The target is a bacterial 2-phospho-L-lactate transferase.

Target sequence: MLGMRLVGLENARASEAVLTALDEADGVIFCPSNPFVSIGPILALPGVRERVAQTPTIAISPIIGGRALKGPAAKMMAEQGLEVSALGVAQHYAGLVDGFVLDEADVRLEEAVRALGMASLVTDSVMHNAADRKRLATEILSFMKTQWA

Starting antibody Fv, numbered sequentially along each chain: VH: DVQLQESGPSLVKPSQTLSLTCSVTGDSIRRHQWSWIRKFPGNRLEYMGYVQNERTINYNPSLKSRISITRDTSKNQYYLDLNSVTTEDTATYYCANIGRDYWGQGTLVTVSA VL: DIVLTQSPATLSVTPGNSVSLSCRASQSVLTALHWYQQKSHESPRLLIKAASQRLSGIPSRFSGSGSGTDFTLSINSVETEDFGMYFCQQALETPYTFGGGTKLEIK

In silico complex, binder last:
Amino acid sequence: MLGMRLVGLENARASEAVLTALDEADGVIFCPSNPFVSIGPILALPGVRERVAQTPTIAISPIIGGRALKGPAAKMMAEQGLEVSALGVAQHYAGLVDGFVLDEADVRLEEAVRALGMASLVTDSVMHNAADRKRLATEILSFMKTQWA
Amino acid sequence: DVQLQESGPSLVKPSQTLSLTCSVTGDSIRRHQWSWIRKFPGNRLEYMGYVQNERTINYNPSLKSRISITRDTSKNQYYLDLNSVTTEDTATYYCANIGRDYWGQGTLVTVSA
Amino acid sequence: DIVLTQSPATLSVTPGNSVSLSCRASQSVLTALHWYQQKSHESPRLLIKAASQRLSGIPSRFSGSGSGTDFTLSINSVETEDFGMYFCQQALETPYTFGGGTKLEIK
């Protein structure tokens, strides 16, 4: 199983190569980026959302313990009437993503995320350094193989 | 386009096992959580449980001693077994993927002597 | 179990009028509350997810509101195709539960 990582602003223009890669990918990983200013615009590019919907996809919550680690995601969720929590992010992605990564601080939300039809992974999702990023990526790839391979 | 279709007996005698099959086309059952839901006479809906894979299964506690939900990925099917049925189990049974709003047409199962 | 109480049980309406359907939870379900429509001899259809998020293809005359324990489905200018059963469902914790339904019928 191979995952394709969505990169926020760097992925602002879908090329034919990106669409082809999505067609060939074994999986897609949404980074813990802002759903509205980072992930949303990428999904809005022609052909991208449809391909993501056809590919096993897992998203990492950008909200931990009711707070965004960076940026205005929590405020934007409140302004749109969304639950300001990891559950609210999962609800936003319902119908598109197949799995959701929760931080350990949000373990009580795991069953509600599963109720959206998603597989759940609870782990330390805070990335302080490159080692954390590698550990988290390794865990997610292993989880995807176990769930969808 | 994804389609779900229930199949199985329409009449089951009390104390027997009710066994239903959901056949899925248009998508792989490996990817999603697949549910059974039933609707009783009088329009009461009950969520019975789901299967995601062999290690991730959830059952309604009211049914836990009687219910089994399994899958066969080679046939792209998943199954409901409900043991020791009574007339109270008479209902229309749906297979479903709730998160993606996929539903079968439903199958009425009557439990009677 | 979280009990969902829907009211009224039956709602008779002349097409063109607006209605509101109530769902009250026995404890907070946050925004993990969904609304389904079911017409005679059909499968349920999801209208509103997460209390207020209308699904693609659902007419804009449908809207949902509420959080916690009190939720409302509103239908502005009811059309003849809207008659049928409406159910709320909580998805916060197992066992997931449904309300008893509201029957929307022609007056």
């Amino acid at each position: 199983m191979l995952g394709m990582r969505l990169v926020g602003l760097e992925n602002a223009r879908a090329s034919e190569a990106v669409l082809t890669a999505l067609d060939e990918a074994d999986g897609v990983i949404f980074c813990p980026s802002n759903p509205f200013v980072s992930i949303g615009p990428i999904l809005a590019l022609p052909g991208v959302r449809e391909r993501v919907a056809q590919t096993p996809t897992i998203a990492i919550s950008p909200i931990i313990g009711g707070r965004a680690l960076k940026g205005p995601a929590a405020k934007m969720m409140a302004e749109q009437g969304l639950e300001v929590s990891a559950l609210g992010v999962a609800q936003h992605y319902a119908g598109l993503v197949d799995g959701f990564v929760l931080d350990e601080a949000d373990v009580r939300l795991e069953e509600a995320v599963r109720a959206l039809g998603m597989a759940s992974l609870v782990t330390d999702s805070v990335m302080h350094n490159a080692a954390d990023r590698k550990r988290l990526a390794t865990e997610i790839l292993s989880f995807m193989k176990t769930q969808w391979a | 386009d994804v389609q779900l279709q229930e199949s199985g007996p329409s009449l089951v005698k009390p104390s027997q096992t009710l066994s239903l099959t959901c056949s899925v086309t248009g998508d792989s059952i490996r990817r999603h959580q697949w549910s059974w839901i039933r609707k009783f006479p009088g329009n009461r809906l009950e969520y019975m449980g789901y299967v995601q894979n062999e290690r991730t299964i959830n059952y309604n506690p009211s049914l836990k001693s009687r219910i089994s939900i399994t899958r066969d990925t080679s046939k792209n099917q998943y199954y409901l077994d409900l043991n020791s049925v009574t007339t109270e189990d008479t209902a229309t049974y749906y297979c479903a993927n709730i998160g993606r709003d996929y539903w079968g047409q439903g199958t009425l199962v009557t439990v009677s002597a | 179990d979280i009990v969902l109480t829907q009211s009224p049980a039956t709602l008779s309406v002349t097409p063109g009028n607006s209605v509101s359907l109530s769902c009250r939870a026995s404890q907070s379900v946050l925004t993990a509350l969904h609304w389904y429509q079911q017409k005679s001899h059909e499968s349920p259809r999801l209208l509103i997810k997460a209390a207020s998020q209308r699904l693609s293809g659902i007419p804009s005359r449908f809207s949902g509101s509420g959080s916690g324990t009190d939720f409302t489905l509103s239908i502005n200018s009811v059309e003849t195709e809207d008659f049928g059963m409406y159910f709320c469902q909580q998805a916060l914790e197992t066992p997931y539960t449904f309300g008893g339904g509201t029957k929307l019928e022609i007056k």

Every structure and every effect on binding described here is a computer prediction, not a measurement.

## Asn53Ala and Ala91Pro

Problem: What happens with heavy-chain Asn53Ala in CDR-H2 plus light-chain Ala91Pro in CDR-L3?

Solution: A large predicted loss, so the starting sequence remains the working design. Asn53 hydrogen-bonds to target Gln147, while Ala91 grazes target Ala112 and Ala115. The mutant cannot be placed reliably. Either the missing amide or proline's rigid backbone could be responsible.

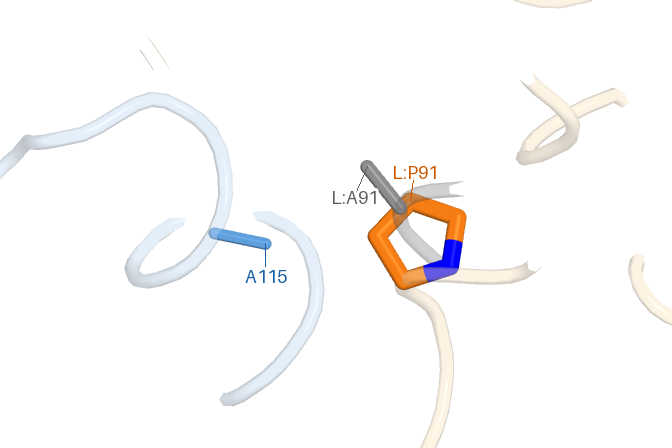
Light-chain Ala91Pro beside target Ala115, with the old side chain gray, the new one orange and the target blue. Here and below, any dashes link polar atoms that lie close in one sampled model; only those that persist from model to model count as bonds in the text.

## Thr31Ile

Problem: How does light-chain Thr31Ile fare in CDR-L1?

Solution: It is predicted to be very harmful and is dropped. Threonine rests against target Glu83 and hydrogen-bonds to target Gln91 through both backbone and side chain. Isoleucine yields no dependable complex, plausibly because it trades the hydroxyl for hydrophobic bulk.

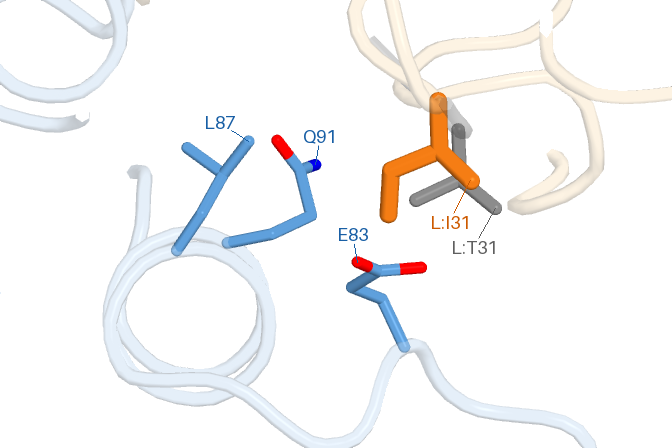
Light-chain Thr31Ile with target Glu83, Leu87 and Gln91.

## Gln33Tyr

Problem: What does heavy-chain Gln33Tyr do in CDR-H1?

Solution: It gives a predicted gain and joins the working design. Glutamine lies against target Gly117, whereas tyrosine packs against and hydrogen-bonds to target Arg114. A ring with a hydroxyl probably suits arginine's flat, polar tip.

Other contacts shift too. Heavy-chain Tyr50 gains hydrogen bonds to target Glu111 and Arg114, while heavy-chain Arg31 loses its salt bridge to target Asp98.

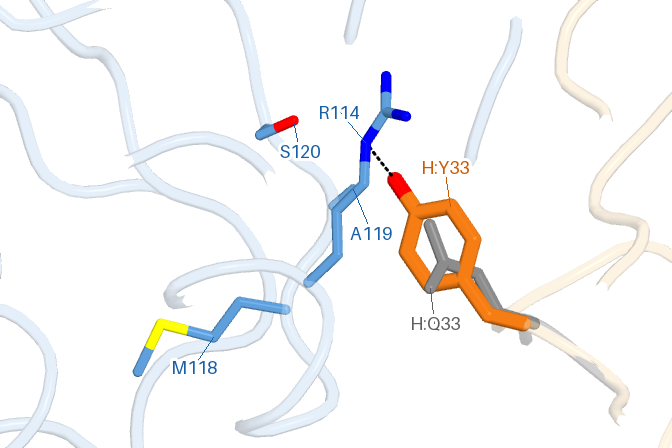
Heavy-chain Gln33Tyr with target Arg114, Met118, Ala119 and Ser120, the old binder overlaid on the new pose.

## His32Phe

Problem: What about heavy-chain His32Phe, next door in CDR-H1?

Solution: The mutant is a better predicted binder and becomes the working design. By this stage histidine only brushes target Gly117. Phenylalanine settles against target Asp98 and Trp148, suggesting that the larger, nonpolar ring fills this space better. Heavy-chain Tyr33 and Arg100 also gain hydrogen bonds to the target backbone, at Ser120 and Gly117 respectively.

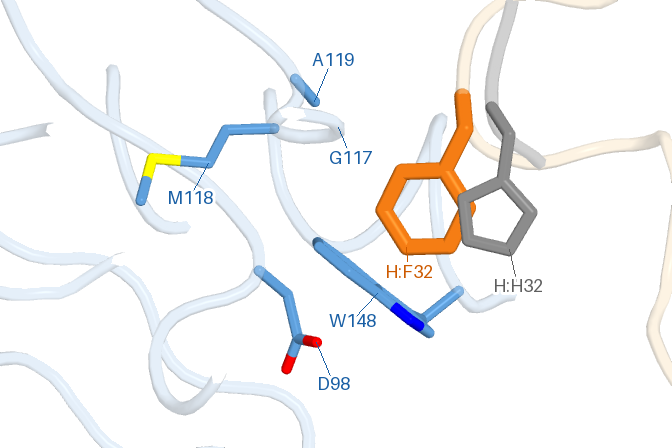
Heavy-chain His32Phe with target Asp98, Gly117 and Trp148.

## Gln52Arg and Gly99Lys

Problem: What comes of adding positive charges through heavy-chain Gln52Arg in CDR-H2 and Gly99Lys in CDR-H3?

Solution: The pair is predicted to be deleterious and is not kept. Gln52 hydrogen-bonds to target Gln147, and Gly99 skims target residues 115 to 117. The mutant docks differently, with Arg52 forming a salt bridge to target Asp98 and Lys99 making only faint contacts. An attractive new salt bridge need not make up for a rearranged interface.

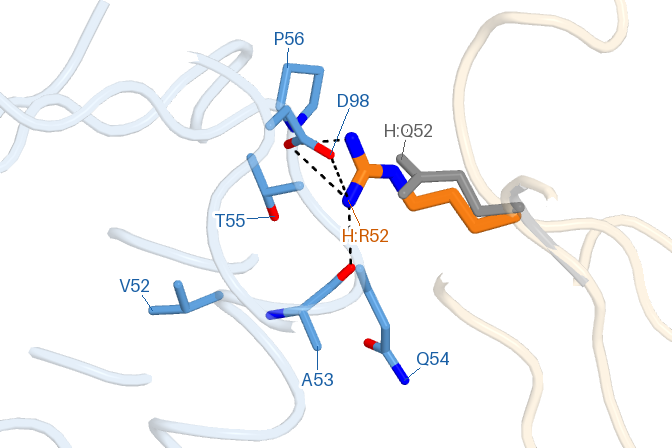
Heavy-chain Gln52Arg with target Ala53, Gln54 and Asp98, the old binder overlaid on the new pose.

## Leu30Tyr and Thr94His

Problem: How do light-chain Leu30Tyr in CDR-L1 and Thr94His in CDR-L3 perform together?

Solution: They make a poorer predicted binder, and neither stays. Tyr30 preserves leucine's contact with target Glu83 and adds a hydrogen bond to target Arg108. However, His94 hardly reaches target Glu111, against which threonine packs. That loss may outweigh the gains, though the swaps are not tested separately.

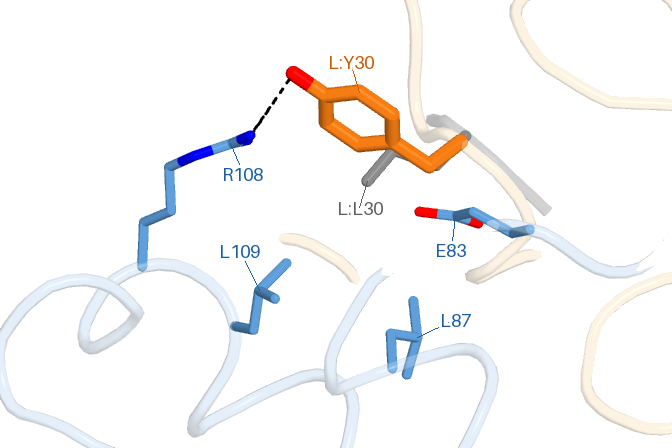
Light-chain Leu30Tyr with target Glu83, Leu87, Arg108 and Leu109.

## Gly99Arg

Problem: What does heavy-chain Gly99Arg do alone in CDR-H3?

Solution: It is predicted to be strongly deleterious, so glycine stays. Glycine lightly touches target Ala115, Leu116 and Gly117 at the end of a helix, and with arginine no credible docking emerges. There is probably too little room for a long side chain.

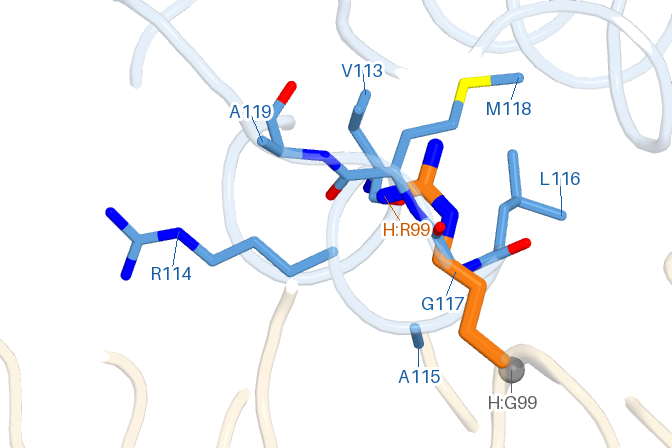
Heavy-chain Gly99Arg overlaid on the earlier pose, with target residues Val113 through Ala119.

## Arg31Lys and Leu92Tyr

Problem: What follows from heavy-chain Arg31Lys in CDR-H1 plus light-chain Leu92Tyr in CDR-L3?

Solution: The mutant is inferior by the score and is set aside. Lysine lies against target Gln147 and Trp148 just as arginine does. Tyrosine, like leucine, only grazes target Arg108, Leu109, Glu111 and Ala112. The contacts do not explain the decline.

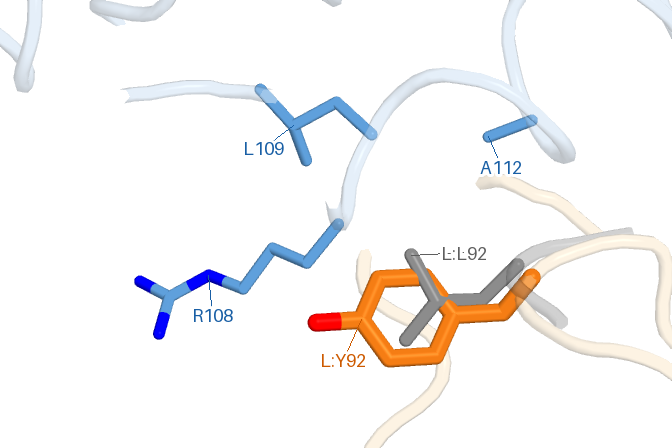
Light-chain Leu92Tyr with target Arg108, Leu109 and Ala112.

## Ala50Asp

Problem: How does the design respond to light-chain Ala50Asp in CDR-L2?

Solution: With a predicted loss, so alanine remains. Both residues sit against target Gln91, and aspartate adds a hydrogen bond to it. The cost of stripping water from a carboxylate may exceed what that bond returns, or the larger side chain may fit less well.

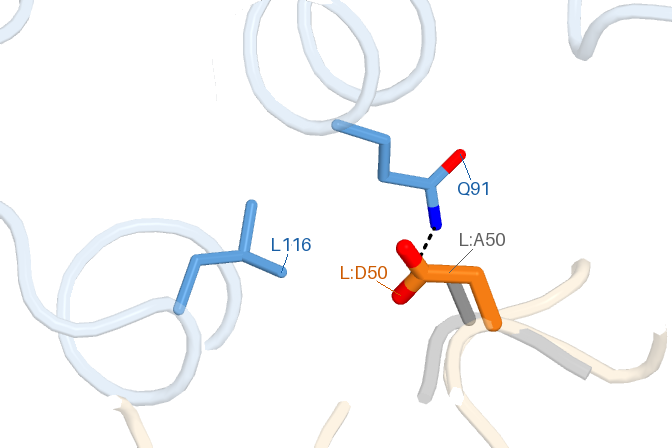
Light-chain Ala50Asp with target Gln91 and Leu116.

## Gly99Leu and Glu93His

Problem: What about heavy-chain Gly99Leu in CDR-H3 with light-chain Glu93His in CDR-L3?

Solution: This is a far poorer predicted binder, and both swaps are discarded. The original residues make only glancing contacts, Gly99 around target Leu116 and Glu93 with target Glu111. The mutant's placement is uncertain. Crowding at heavy-chain position 99 would fit the lysine and arginine mutants too, although His93 may contribute.

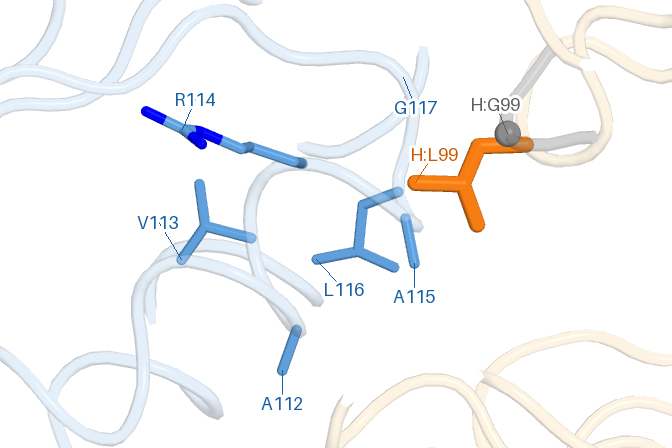
Heavy-chain Gly99Leu overlaid on the earlier pose, with target residues Ala112 through Gly117.

## Thr56Glu

Problem: What is the effect of heavy-chain Thr56Glu in CDR-H2?

Solution: It is predicted to be roughly neutral and is not adopted. Threonine scarcely meets target Arg114, while glutamate forms a salt bridge with it. The attraction may only just repay the cost of dehydrating and immobilizing a flexible, charged side chain.

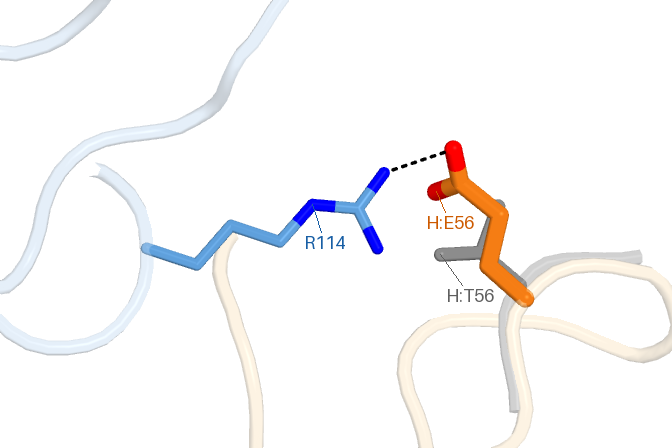
Heavy-chain Thr56Glu with target Arg114.

## Gln52Thr and Ala91Gly

Problem: How does heavy-chain Gln52Thr in CDR-H2 fare alongside light-chain Ala91Gly in CDR-L3?

Solution: The pair is predicted to be beneficial, and both enter the working design. Thr52 gives up glutamine's hydrogen bond to target Gln147 and merely brushes target Arg114. Gly91 keeps alanine's faint contacts with target Glu111, Ala112 and Ala115.

Elsewhere, heavy-chain Arg31 regains its salt bridge to target Asp98 and hydrogen bonds to target Ala53 and Trp148, while heavy-chain Tyr33 loses its hydrogen bond to target Arg114. Smaller residues may let the antibody seat itself better, but neither swap can be credited alone.

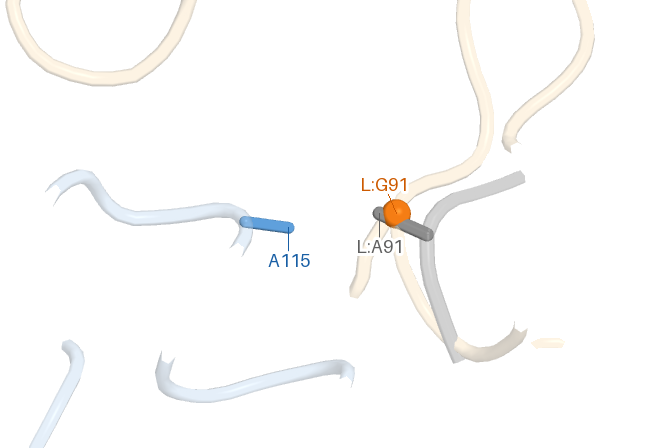
Light-chain Ala91Gly with target Ala115.

## Tyr96Leu

Problem: What does light-chain Tyr96Leu do in CDR-L3?

Solution: It is predicted to be harmful, so tyrosine is retained. Tyrosine packs against target Glu111 and Ala115, hydrogen-bonding to both backbones and to the glutamate side chain. Leucine keeps only the packing with Ala115, which suggests that this helix favors both the ring's reach and its hydroxyl.

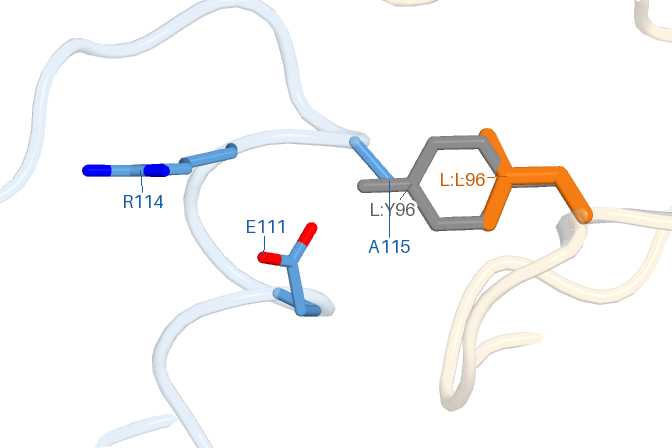
Light-chain Tyr96Leu with target Glu111, Arg114 and Ala115.

## Ala50His

Problem: What happens with light-chain Ala50His in CDR-L2?

Solution: The mutant is far inferior by the score and is dropped. Alanine fits against target Gln91, whereas histidine gives no trustworthy arrangement of the complex. Taken with the aspartate result, this points to a site with room for only a small side chain.

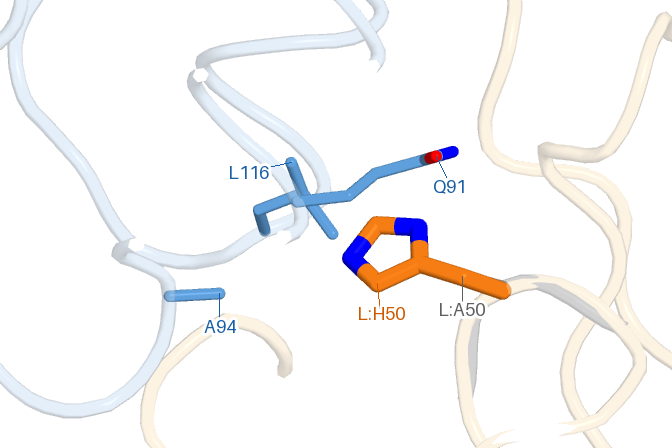
Light-chain Ala50His overlaid on the earlier pose, with target Gln91, Ala94 and Leu116.

## Thr31Asn

Problem: How does light-chain Thr31Asn in CDR-L1 compare with the working design?

Solution: It is predicted to be harmless but brings no gain, so threonine stays. Both residues hydrogen-bond to target Gln91. Given the large predicted loss with isoleucine, a compact polar side chain seems to be what matters.

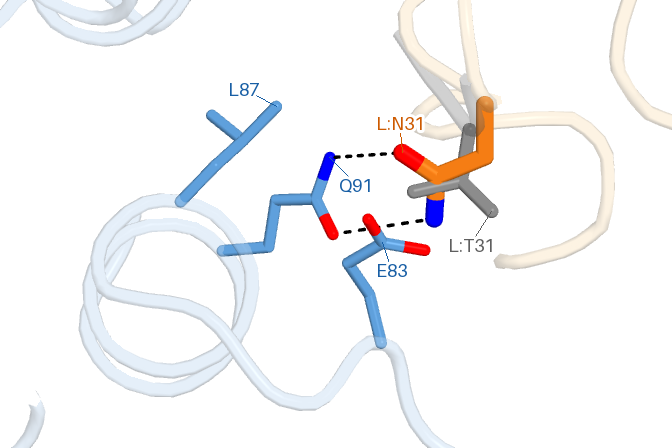
Light-chain Thr31Asn with target Glu83, Leu87 and Gln91.

## What the predictions favor

The best design carries heavy-chain His32Phe, Gln33Tyr and Gln52Thr with light-chain Ala91Gly. It is a far better predicted binder than the start, and its interface is modelled with confidence.

Final sequence: VH: DVQLQESGPSLVKPSQTLSLTCSVTGDSIRRFYWSWIRKFPGNRLEYMGYVTNERTINYNPSLKSRISITRDTSKNQYYLDLNSVTTEDTATYYCANIGRDYWGQGTLVTVSA VL: DIVLTQSPATLSVTPGNSVSLSCRASQSVLTALHWYQQKSHESPRLLIKAASQRLSGIPSRFSGSGSGTDFTLSINSVETEDFGMYFCQQGLETPYTFGGGTKLEIK

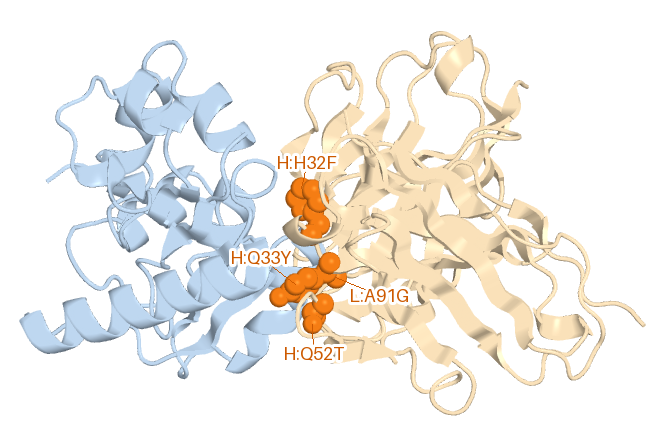
The final complex, with the target pale blue, the antibody pale orange and the side chains that differ from the start as orange spheres.

The predictions favor tyrosines along the target helix from Glu111 to Ala115. Heavy-chain Tyr33 and Tyr50 pack against target Arg114, while Tyr50 and light-chain Tyr96 hydrogen-bond to target Glu111. Elsewhere on the heavy chain, Arg31 pairs with target Asp98, Asn53 and Glu54 hydrogen-bond to target Gln147, and Arg100 bonds to the target backbone. Phenylalanine is preferred to histidine at heavy-chain position 32.

Around target Gln91, the predictions favor a compact hydrogen-bonding residue at light-chain position 31 and a small one, alanine, at light-chain position 50. They argue against bulk there or at heavy-chain Gly99, and against hydrophobic replacements for light-chain Thr31 or Tyr96. They also give no reason to add a charge just to make a new bond, since no mutant that does so improves predicted binding.